# Computed Substitutions in a Minibinder Against a LysR-Type Helix-Turn-Helix Domain

## Sequences and site

The target was a HTH lysR-type domain-containing protein from an unclassified Candidatus Bathyarchaeota; domains of this family typically bind DNA. The binder was a helical minibinder of 89 residues.

Target sequence: MAGLRAKFKLWLELDDQPLLGEGGYALLRAIDEVGSIMAACRRLELSYRKAMYYLRKLEKRLGRKVVEAHRGGRGGGEARLTADGRALVEAYRAIREALEAALADVAPRVLSGLELQAQAP

Starting binder sequence: GAQEIMNKLKEAGPNDFEENFKLFDEAFDLIEKKEDLKKAKELLELIKDLYSEAKKAYGDSAKEELEQVKIRIDVLKIYIFHLEEELNQ

Computed backbone of the complex, before any changes:
Amino acid sequence: MAGLRAKFKLWLELDDQPLLGEGGYALLRAIDEVGSIMAACRRLELSYRKAMYYLRKLEKRLGRKVVEAHRGGRGGGEARLTADGRALVEAYRAIREALEAALADVAPRVLSGLELQAQAP
Amino acid sequence: GAQEIMNKLKEAGPNDFEENFKLFDEAFDLIEKKEDLKKAKELLELIKDLYSEAKKAYGDSAKEELEQVKIRIDVLKIYIFHLEEELNQ
Repeated sequence: MAGLRAKFKLWLELDDQPLLGEGGYALLRAIDEVGSIMAACRRLELSYRKAMYYLRKLEKRLGRKVVEAHRGGRGGGEARLTADGRALVEAYRAIREALEAALADVAPRVLSGLELQAQAP
Repeated sequence: GAQEIMNKLKEAGPNDFEENFKLFDEAFDLIEKKEDLKKAKELLELIKDLYSEAKKAYGDSAKEELEQVKIRIDVLKIYIFHLEEELNQ
């Protein structure tokens, strides 16, 4: 049973279209942690171009800024999440955490009663 | 490399926006991997020329496509700015 596990993917939708999944969540968290979009992209091994296209699209769909230049970061090197961006990340995290707890509770009981047969030749 | 893709982008001109975006995005990614400031600036001039040609040729009939070109210009400008700051340190 240690080899048989349940997983899930979580994404938030807006107007029936994907808005924020694991990738976007990771990007926003990394920006918040390292204070720079370029540095976050390097850490995640993510194309800077793809990250910037994603952020612009996210902000357009929300009608709100999610990332902004931080304080004396004029000269453009530093970035951080806006209040709206932090709220979005926290909402995703809170939902993810609740789902992880539920899965940890339910999956072992359900899967331990299941016998899997190896594929017979 | 990036130069070969940029040559294809220049030769293509504003005749197929999807192809323009594909070539630009590919060149950008290769330039980023090498942190090639000189080629990044060359790509910026190329996409700015493309924007000017497309706006002259199509105007409002390609409004959405022109917006996508403008986004690419803006993102590349921001990238160049940050890369320049890093390399000057």

All structures and outcomes here are computed: each effect is a structure prediction model's score for the interface, and no experiment has confirmed any of them.

The target site is rich in arginine. Its helices present M38, R42, Y48, R49, M52, Y53 and R56, while S47 and the glycine-rich stretch around R74 to G77 lie in loops. In the starting model, the binder met this surface with two helices. From helix 2, D25 and D29 formed salt bridges with target R49, and E32 hydrogen-bonded to the backbone of Y48. From helix 4, V75 packed among Y48, M52 and Y53, H82 lay against M38 and the glycines, and E86 paired with R42. E35, in a loop, also formed a salt bridge with R42.

Each round tested a pair of substitutions on the working design, meaning the best design so far.

## Round 1: D to N at position 29, E to K at position 85

Predicted binding was reduced, and the starting design remained the working design. On helix 2, D29 had hydrogen-bonded to target S47 and formed a salt bridge with R49; N29 only grazed both. On helix 4, E85 had lightly touched G75, and K85 shifted to slight contact with E78. A likely reason is the loss of negative charge beside a basic surface, though the two substitutions were not separated.

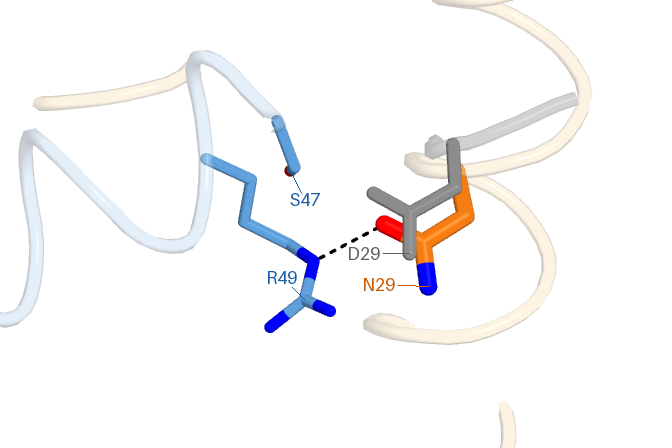
D to N at position 29, with the old side chain in gray, the new one in orange and target residues S47 and R49 in blue. These views use one predicted model apiece and draw its polar contacts as dashes; the text counts only contacts that most of the models share.

## Round 2: E to K at position 19, I to Q at position 78

The predicted effect was positive, and both substitutions were carried into the working design. Position 19, on helix 2, had no steady target contact before or after. Position 78, on helix 4, stayed in light contact with target Y48, M52 and R56. Elsewhere, E32 gained a hydrogen bond to the backbone of R49, and R72 gained one to Y53. Polar glutamine may suit this mixed surface better than isoleucine, but the direct contacts hardly changed and do not explain the gain.

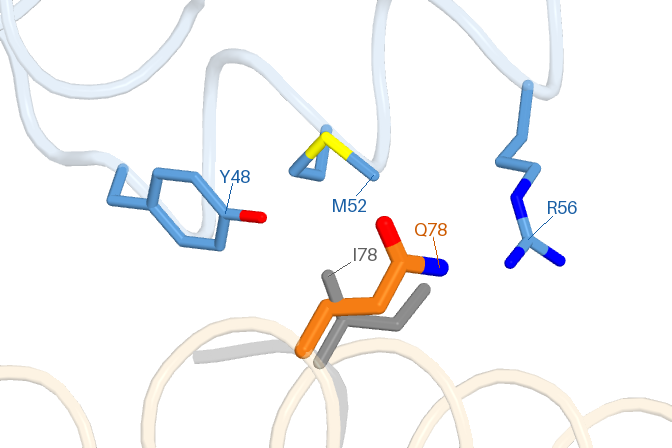
I to Q at position 78, shown with target residues Y48, M52 and R56.

## Round 3: D to Y at position 25, F to H at position 28

Computed binding went down sharply, so the working design was kept. D25 had been closely engaged: its backbone hydrogen-bonded to target R49, and its side chain formed a salt bridge with R49 and a hydrogen bond to Y53. F28, one turn along helix 2, had packed against R49. The variant's placement was too uncertain for its new contacts to be read. Tyrosine cannot replace the aspartate's charge opposite R49, which may account for part of the loss.

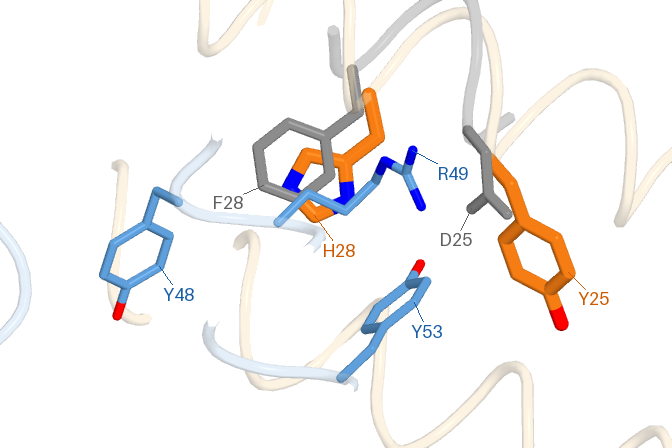
D to Y at position 25 and F to H at position 28, laid onto the earlier design's pose, with target residues Y48, R49 and Y53.

## Round 4: D to S at position 29, E to Y at position 32

This pair was predicted to bind much worse and was not kept. In the working design, D29 bonded to target S47 and R49, while E32 packed against S47 and Y48 and hydrogen-bonded to the backbone of Y48 and R49. No reliable placement emerged for the variant, so its contacts remain unknown. Both substitutions removed an acid near R49, a plausible cause of the large loss.

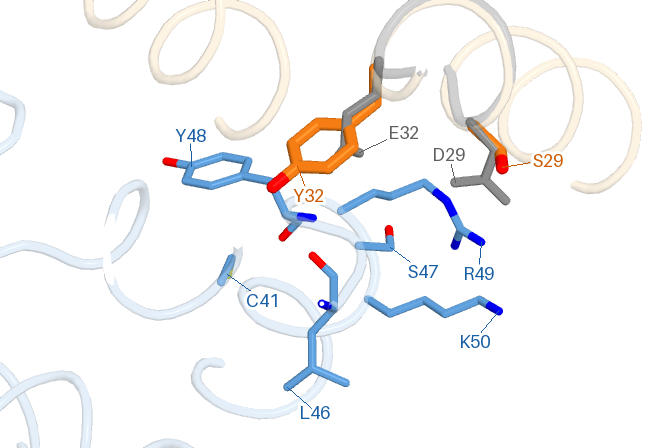
D to S at position 29 and E to Y at position 32, laid onto the earlier design's pose, with target residues C41, L46, S47, Y48, R49 and K50.

## Round 5: D to E at position 29, Q to V at position 78

A large predicted loss followed, and the working design stood. E29 kept the salt bridge with target R49 but lost the hydrogen bond to S47. V78 touched Y48, M52 and R56 as lightly as Q78 had. R72 also lost its hydrogen bond to Y53, and Y79 its packing against M38. Glutamate's longer side chain may fit less well here even though it keeps the charge; the share due to valine is unknown.

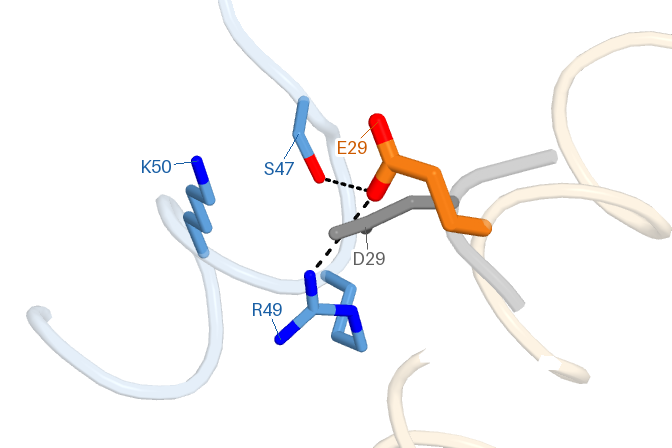
D to E at position 29, shown with target residues S47, R49 and K50.

## Round 6: D to W at position 25, V to F at position 75

Computed binding fell heavily, and neither substitution was carried forward. W25 still packed against target R49, but the salt bridge and the hydrogen bonds to R49 and Y53 were gone. On helix 4, V75 had packed against M52 and Y53; the larger F75 spread over Y48, R49, M52 and R56. R72 lost its contacts with Y53 as well. The added aromatic surface apparently did not make up for the lost polar and charged contacts.

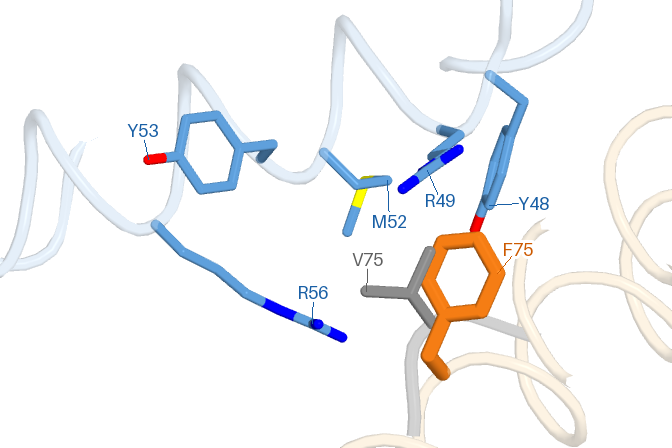
V to F at position 75, shown with target residues Y48, R49, M52, Y53 and R56.

## Round 7: D to L at position 25, V to I at position 75

The pair was predicted to bind far worse, leaving the working design in place. Leucine has neither the charge nor the hydrogen-bonding groups that D25 offered target R49 and Y53, which probably matters here. Isoleucine is only slightly larger than the valine that packed against M52 and Y53, and its own effect cannot be isolated. The model gave no dependable view of the new interface.

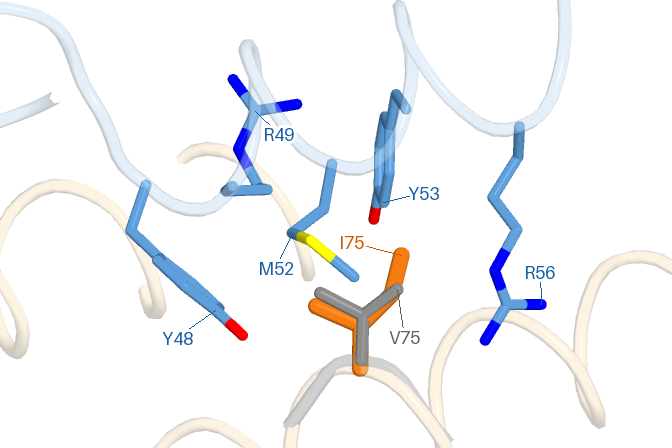
V to I at position 75, laid onto the earlier design's pose, with target residues Y48, R49, M52, Y53 and R56.

## Round 8: F to I at position 81, E to D at position 86

Predicted binding was essentially unchanged, and the working design was retained. Position 81, on helix 4, made no steady target contact with either residue. At position 86, aspartate kept the salt bridge that glutamate had formed with target R42. The preserved charge pairing fits the flat result.

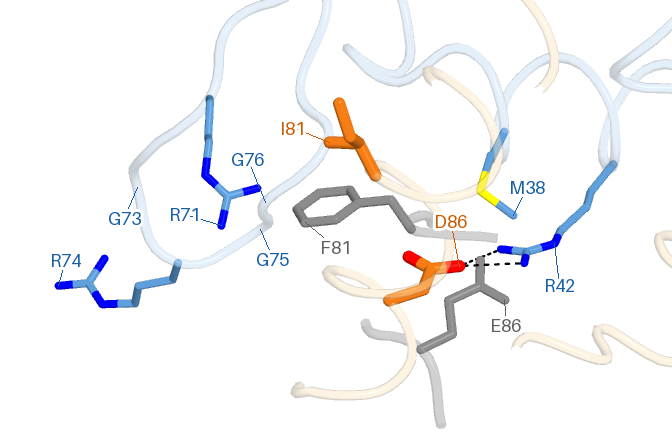
F to I at position 81 and E to D at position 86, shown with target residues M38, R42, R71, G73, R74, G75 and G76.

## Round 9: R to F at position 72, E to Y at position 85

The predicted effect was negative, so neither substitution was kept. F72 still packed against target Y53 but could not replace arginine's hydrogen bond to it. Y85 gained contacts, packing against R74 and G75 and hydrogen-bonding to the backbone of R74. Meanwhile, D25 lost its backbone hydrogen bond to R49 and its packing against Y53. The new loop contacts seemingly did not offset the losses around Y53 and R49.

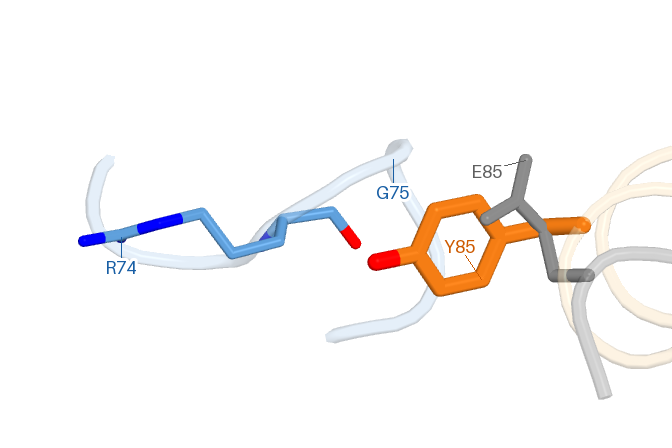
E to Y at position 85, shown with target residues R74 and G75.

## Round 10: E to M at position 32, H to K at position 82

This combination reduced predicted binding and was set aside. M32 packed against target Y48 and R49 but gave up the hydrogen bonds E32 had made to their backbones. H82 had lain against M38, Y48 and G77, whereas K82 kept only a slight touch on G77. The salt bridge between E35 and R42 also disappeared. Methionine cannot form the glutamate's hydrogen bonds, and that may explain part of the drop.

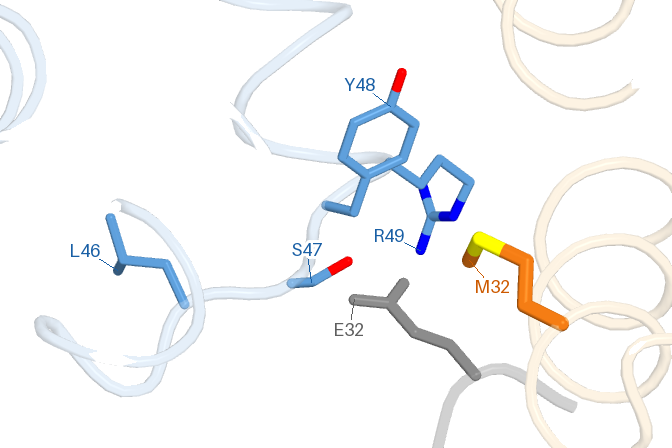
E to M at position 32, shown with target residues L46, S47, Y48 and R49.

## Round 11: E to R at position 35, R to F at position 72

Another predicted loss left the working design as it was. E35 had paired with target R42; R35 put a second positive charge near it, and repulsion is a reasonable explanation. F72 again packed against Y53 without the hydrogen bond. New packing by F81 against R71 and by E86 against M38 did not rescue the score.

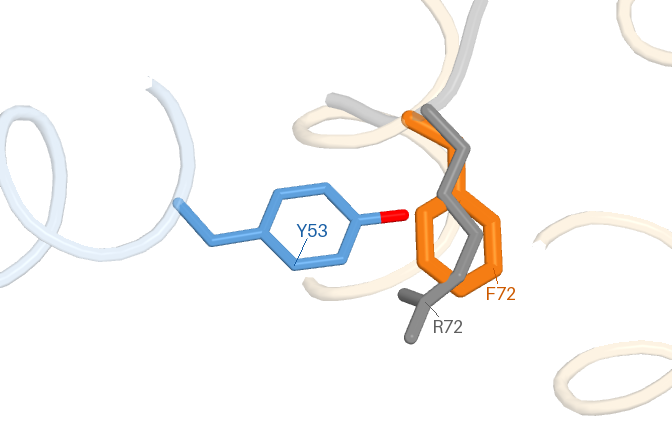
R to F at position 72, shown with target residue Y53.

## Round 12: D to G at position 29, E to R at position 35

The variant was predicted to bind worse and was dropped. G29, with no side chain to offer, only brushed target R49, and the links to S47 and R49 were lost. R35 again sat near R42 with like charge. Both substitutions removed an acid facing an arginine, so a charge mismatch probably contributed.

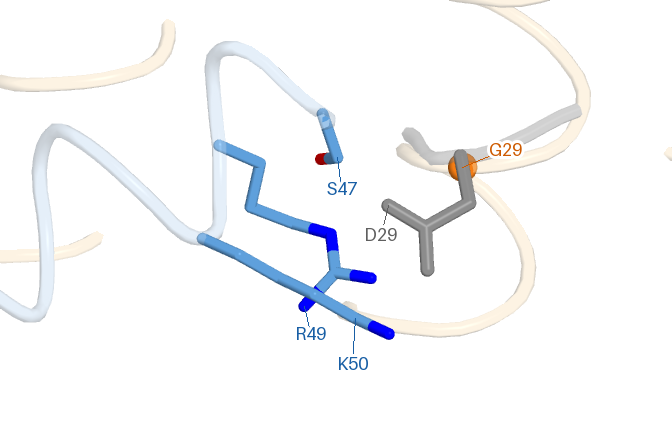
D to G at position 29, shown with target residues S47, R49 and K50.

## Round 13: F to W at position 24, E to N at position 32

Computed binding dropped by a large margin, and the working design was unchanged. F24 had lightly touched target Y53; W24 grazed both R49 and Y53. N32 kept a hydrogen bond to the backbone of Y48 but lost the one to R49, along with the packing against S47 and Y48. Asparagine is shorter than glutamate and uncharged, which may be why it falls short here, although tryptophan's share is unresolved.

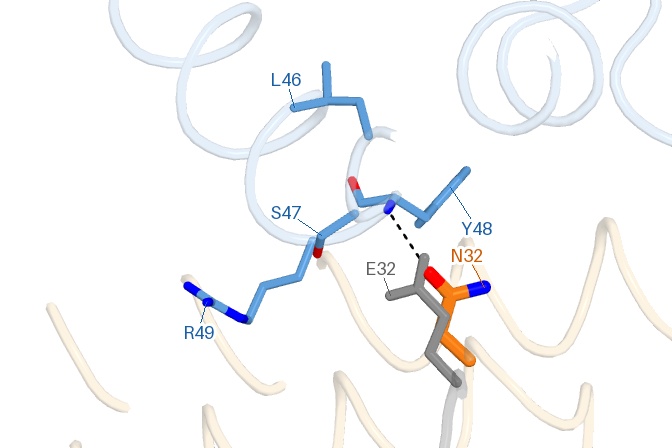
E to N at position 32, shown with target residues L46, S47, Y48 and R49.

## Round 14: I to V at position 71, E to Q at position 86

Predicted binding held level, and the substitutions were not adopted. On helix 4, V71 packed against target R56, which I71 had only grazed. Q86 replaced the salt bridge to R42 with a hydrogen bond. D25 lost its backbone hydrogen bond to R49. Glutamine's polarity seems to have been enough at position 86, unless gains and losses cancelled out.

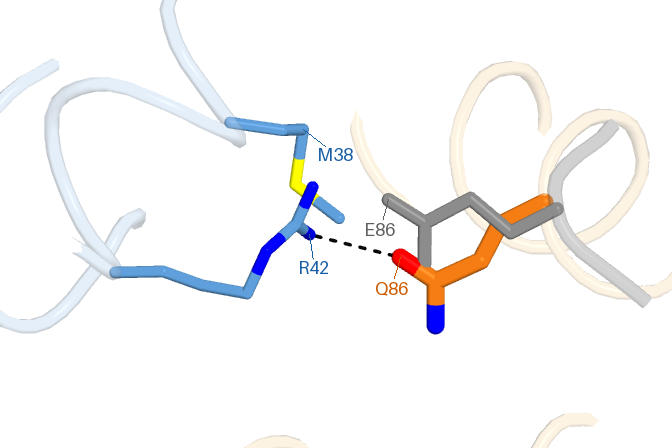
E to Q at position 86, shown with target residues M38 and R42.

## Round 15: I to L at position 71, H to D at position 82

Here the model forecast a gain, and both substitutions entered the working design. L71 packed against target Y53 and R56, where I71 had made only slight contact with R56. D82 kept the packing against M38 and formed a hydrogen bond to Y48, while giving up H82's contact with G77. F28 and Q78 also gained contacts with Y48, although E32 lost its bond to the backbone of R49. Better nonpolar contact at 71 and a polar link at 82 are both plausible contributors, and their shares are unknown.

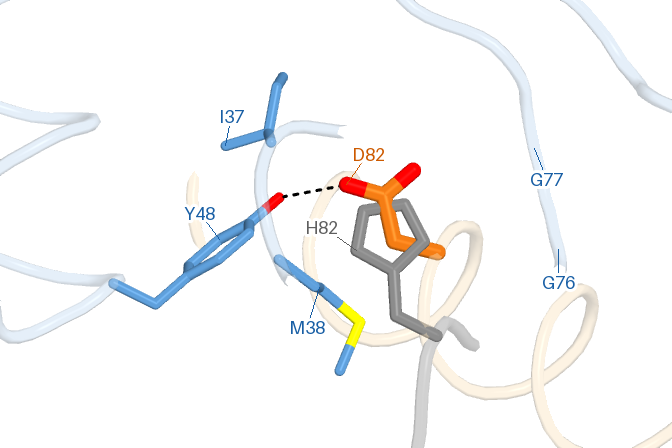
H to D at position 82, shown with target residues I37, M38, Y48, G76 and G77.

## Round 16: D to E at position 29, L to K at position 83

The predicted effect was negative, and the working design stayed in place. E29 kept the salt bridge with target R49 and this time also hydrogen-bonded to S47, so its direct contacts do not explain the loss. K83 still packed against M38 but brought a positive charge close to R42, a likely penalty. The E35 salt bridge with R42 and the R72 hydrogen bond to Y53 were also lost.

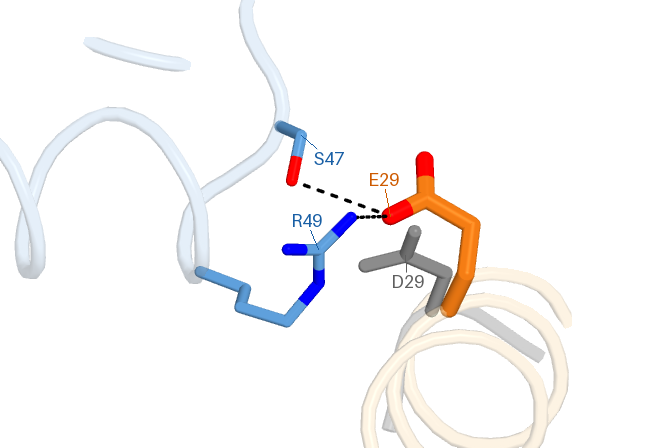
D to E at position 29, shown with target residues S47 and R49.

## Overall best design

The best design overall was the one from round 15, predicted to bind better than the start. It differed by E to K at position 19, I to L at position 71, I to Q at position 78 and H to D at position 82.

Final binder sequence: GAQEIMNKLKEAGPNDFEKNFKLFDEAFDLIEKKEDLKKAKELLELIKDLYSEAKKAYGDSAKEELEQVKLRIDVLKQYIFDLEEELNQ

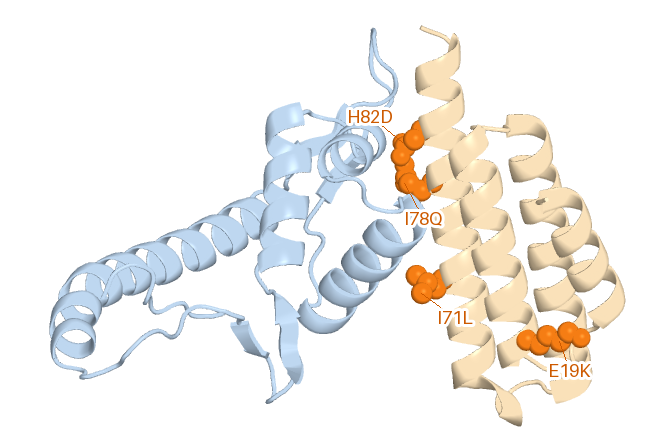
The whole final complex, with the target in pale blue, the binder in pale orange and the side chains that differ from the start as orange spheres.

## What this target wants from a binder

The predictions favor acids on helix 2 facing target R49. At position 25, aspartate was the best residue tried: tyrosine, tryptophan and leucine all came with large losses. At position 29, asparagine, serine, glycine and glutamate all accompanied losses, so charge alone may not be enough. Glutamate was also preferred at position 32, where it reaches the target backbone; tyrosine, methionine and asparagine did worse. Since every substitution was tested with a partner, these are consistent patterns rather than isolated effects.

Around R42, the predictions favor a negative or polar side chain. Arginine at position 35 accompanied losses twice, while position 86 appeared to tolerate aspartate or glutamine. Extra positive charge near R42 is best avoided, as the lysine at position 83 also suggests.

On helix 4, leucine at position 71 and arginine at position 72 are the favored neighbors for Y53, with arginine adding a hydrogen bond that phenylalanine lacks. Valine is the safer choice at position 75, since both larger replacements came with losses, though always alongside changes at position 25. Glutamine at position 78 and aspartate at position 82 arrived in improved pairs, while valine at 78 and lysine at 82 appeared in weaker ones. Near the glycine-rich loop, glutamate at position 85 did better than lysine or tyrosine, again without isolation. The broad lesson is to match the arginines with well-placed acids, keep nonpolar contacts modest in size, and not trade polar links for bulk alone.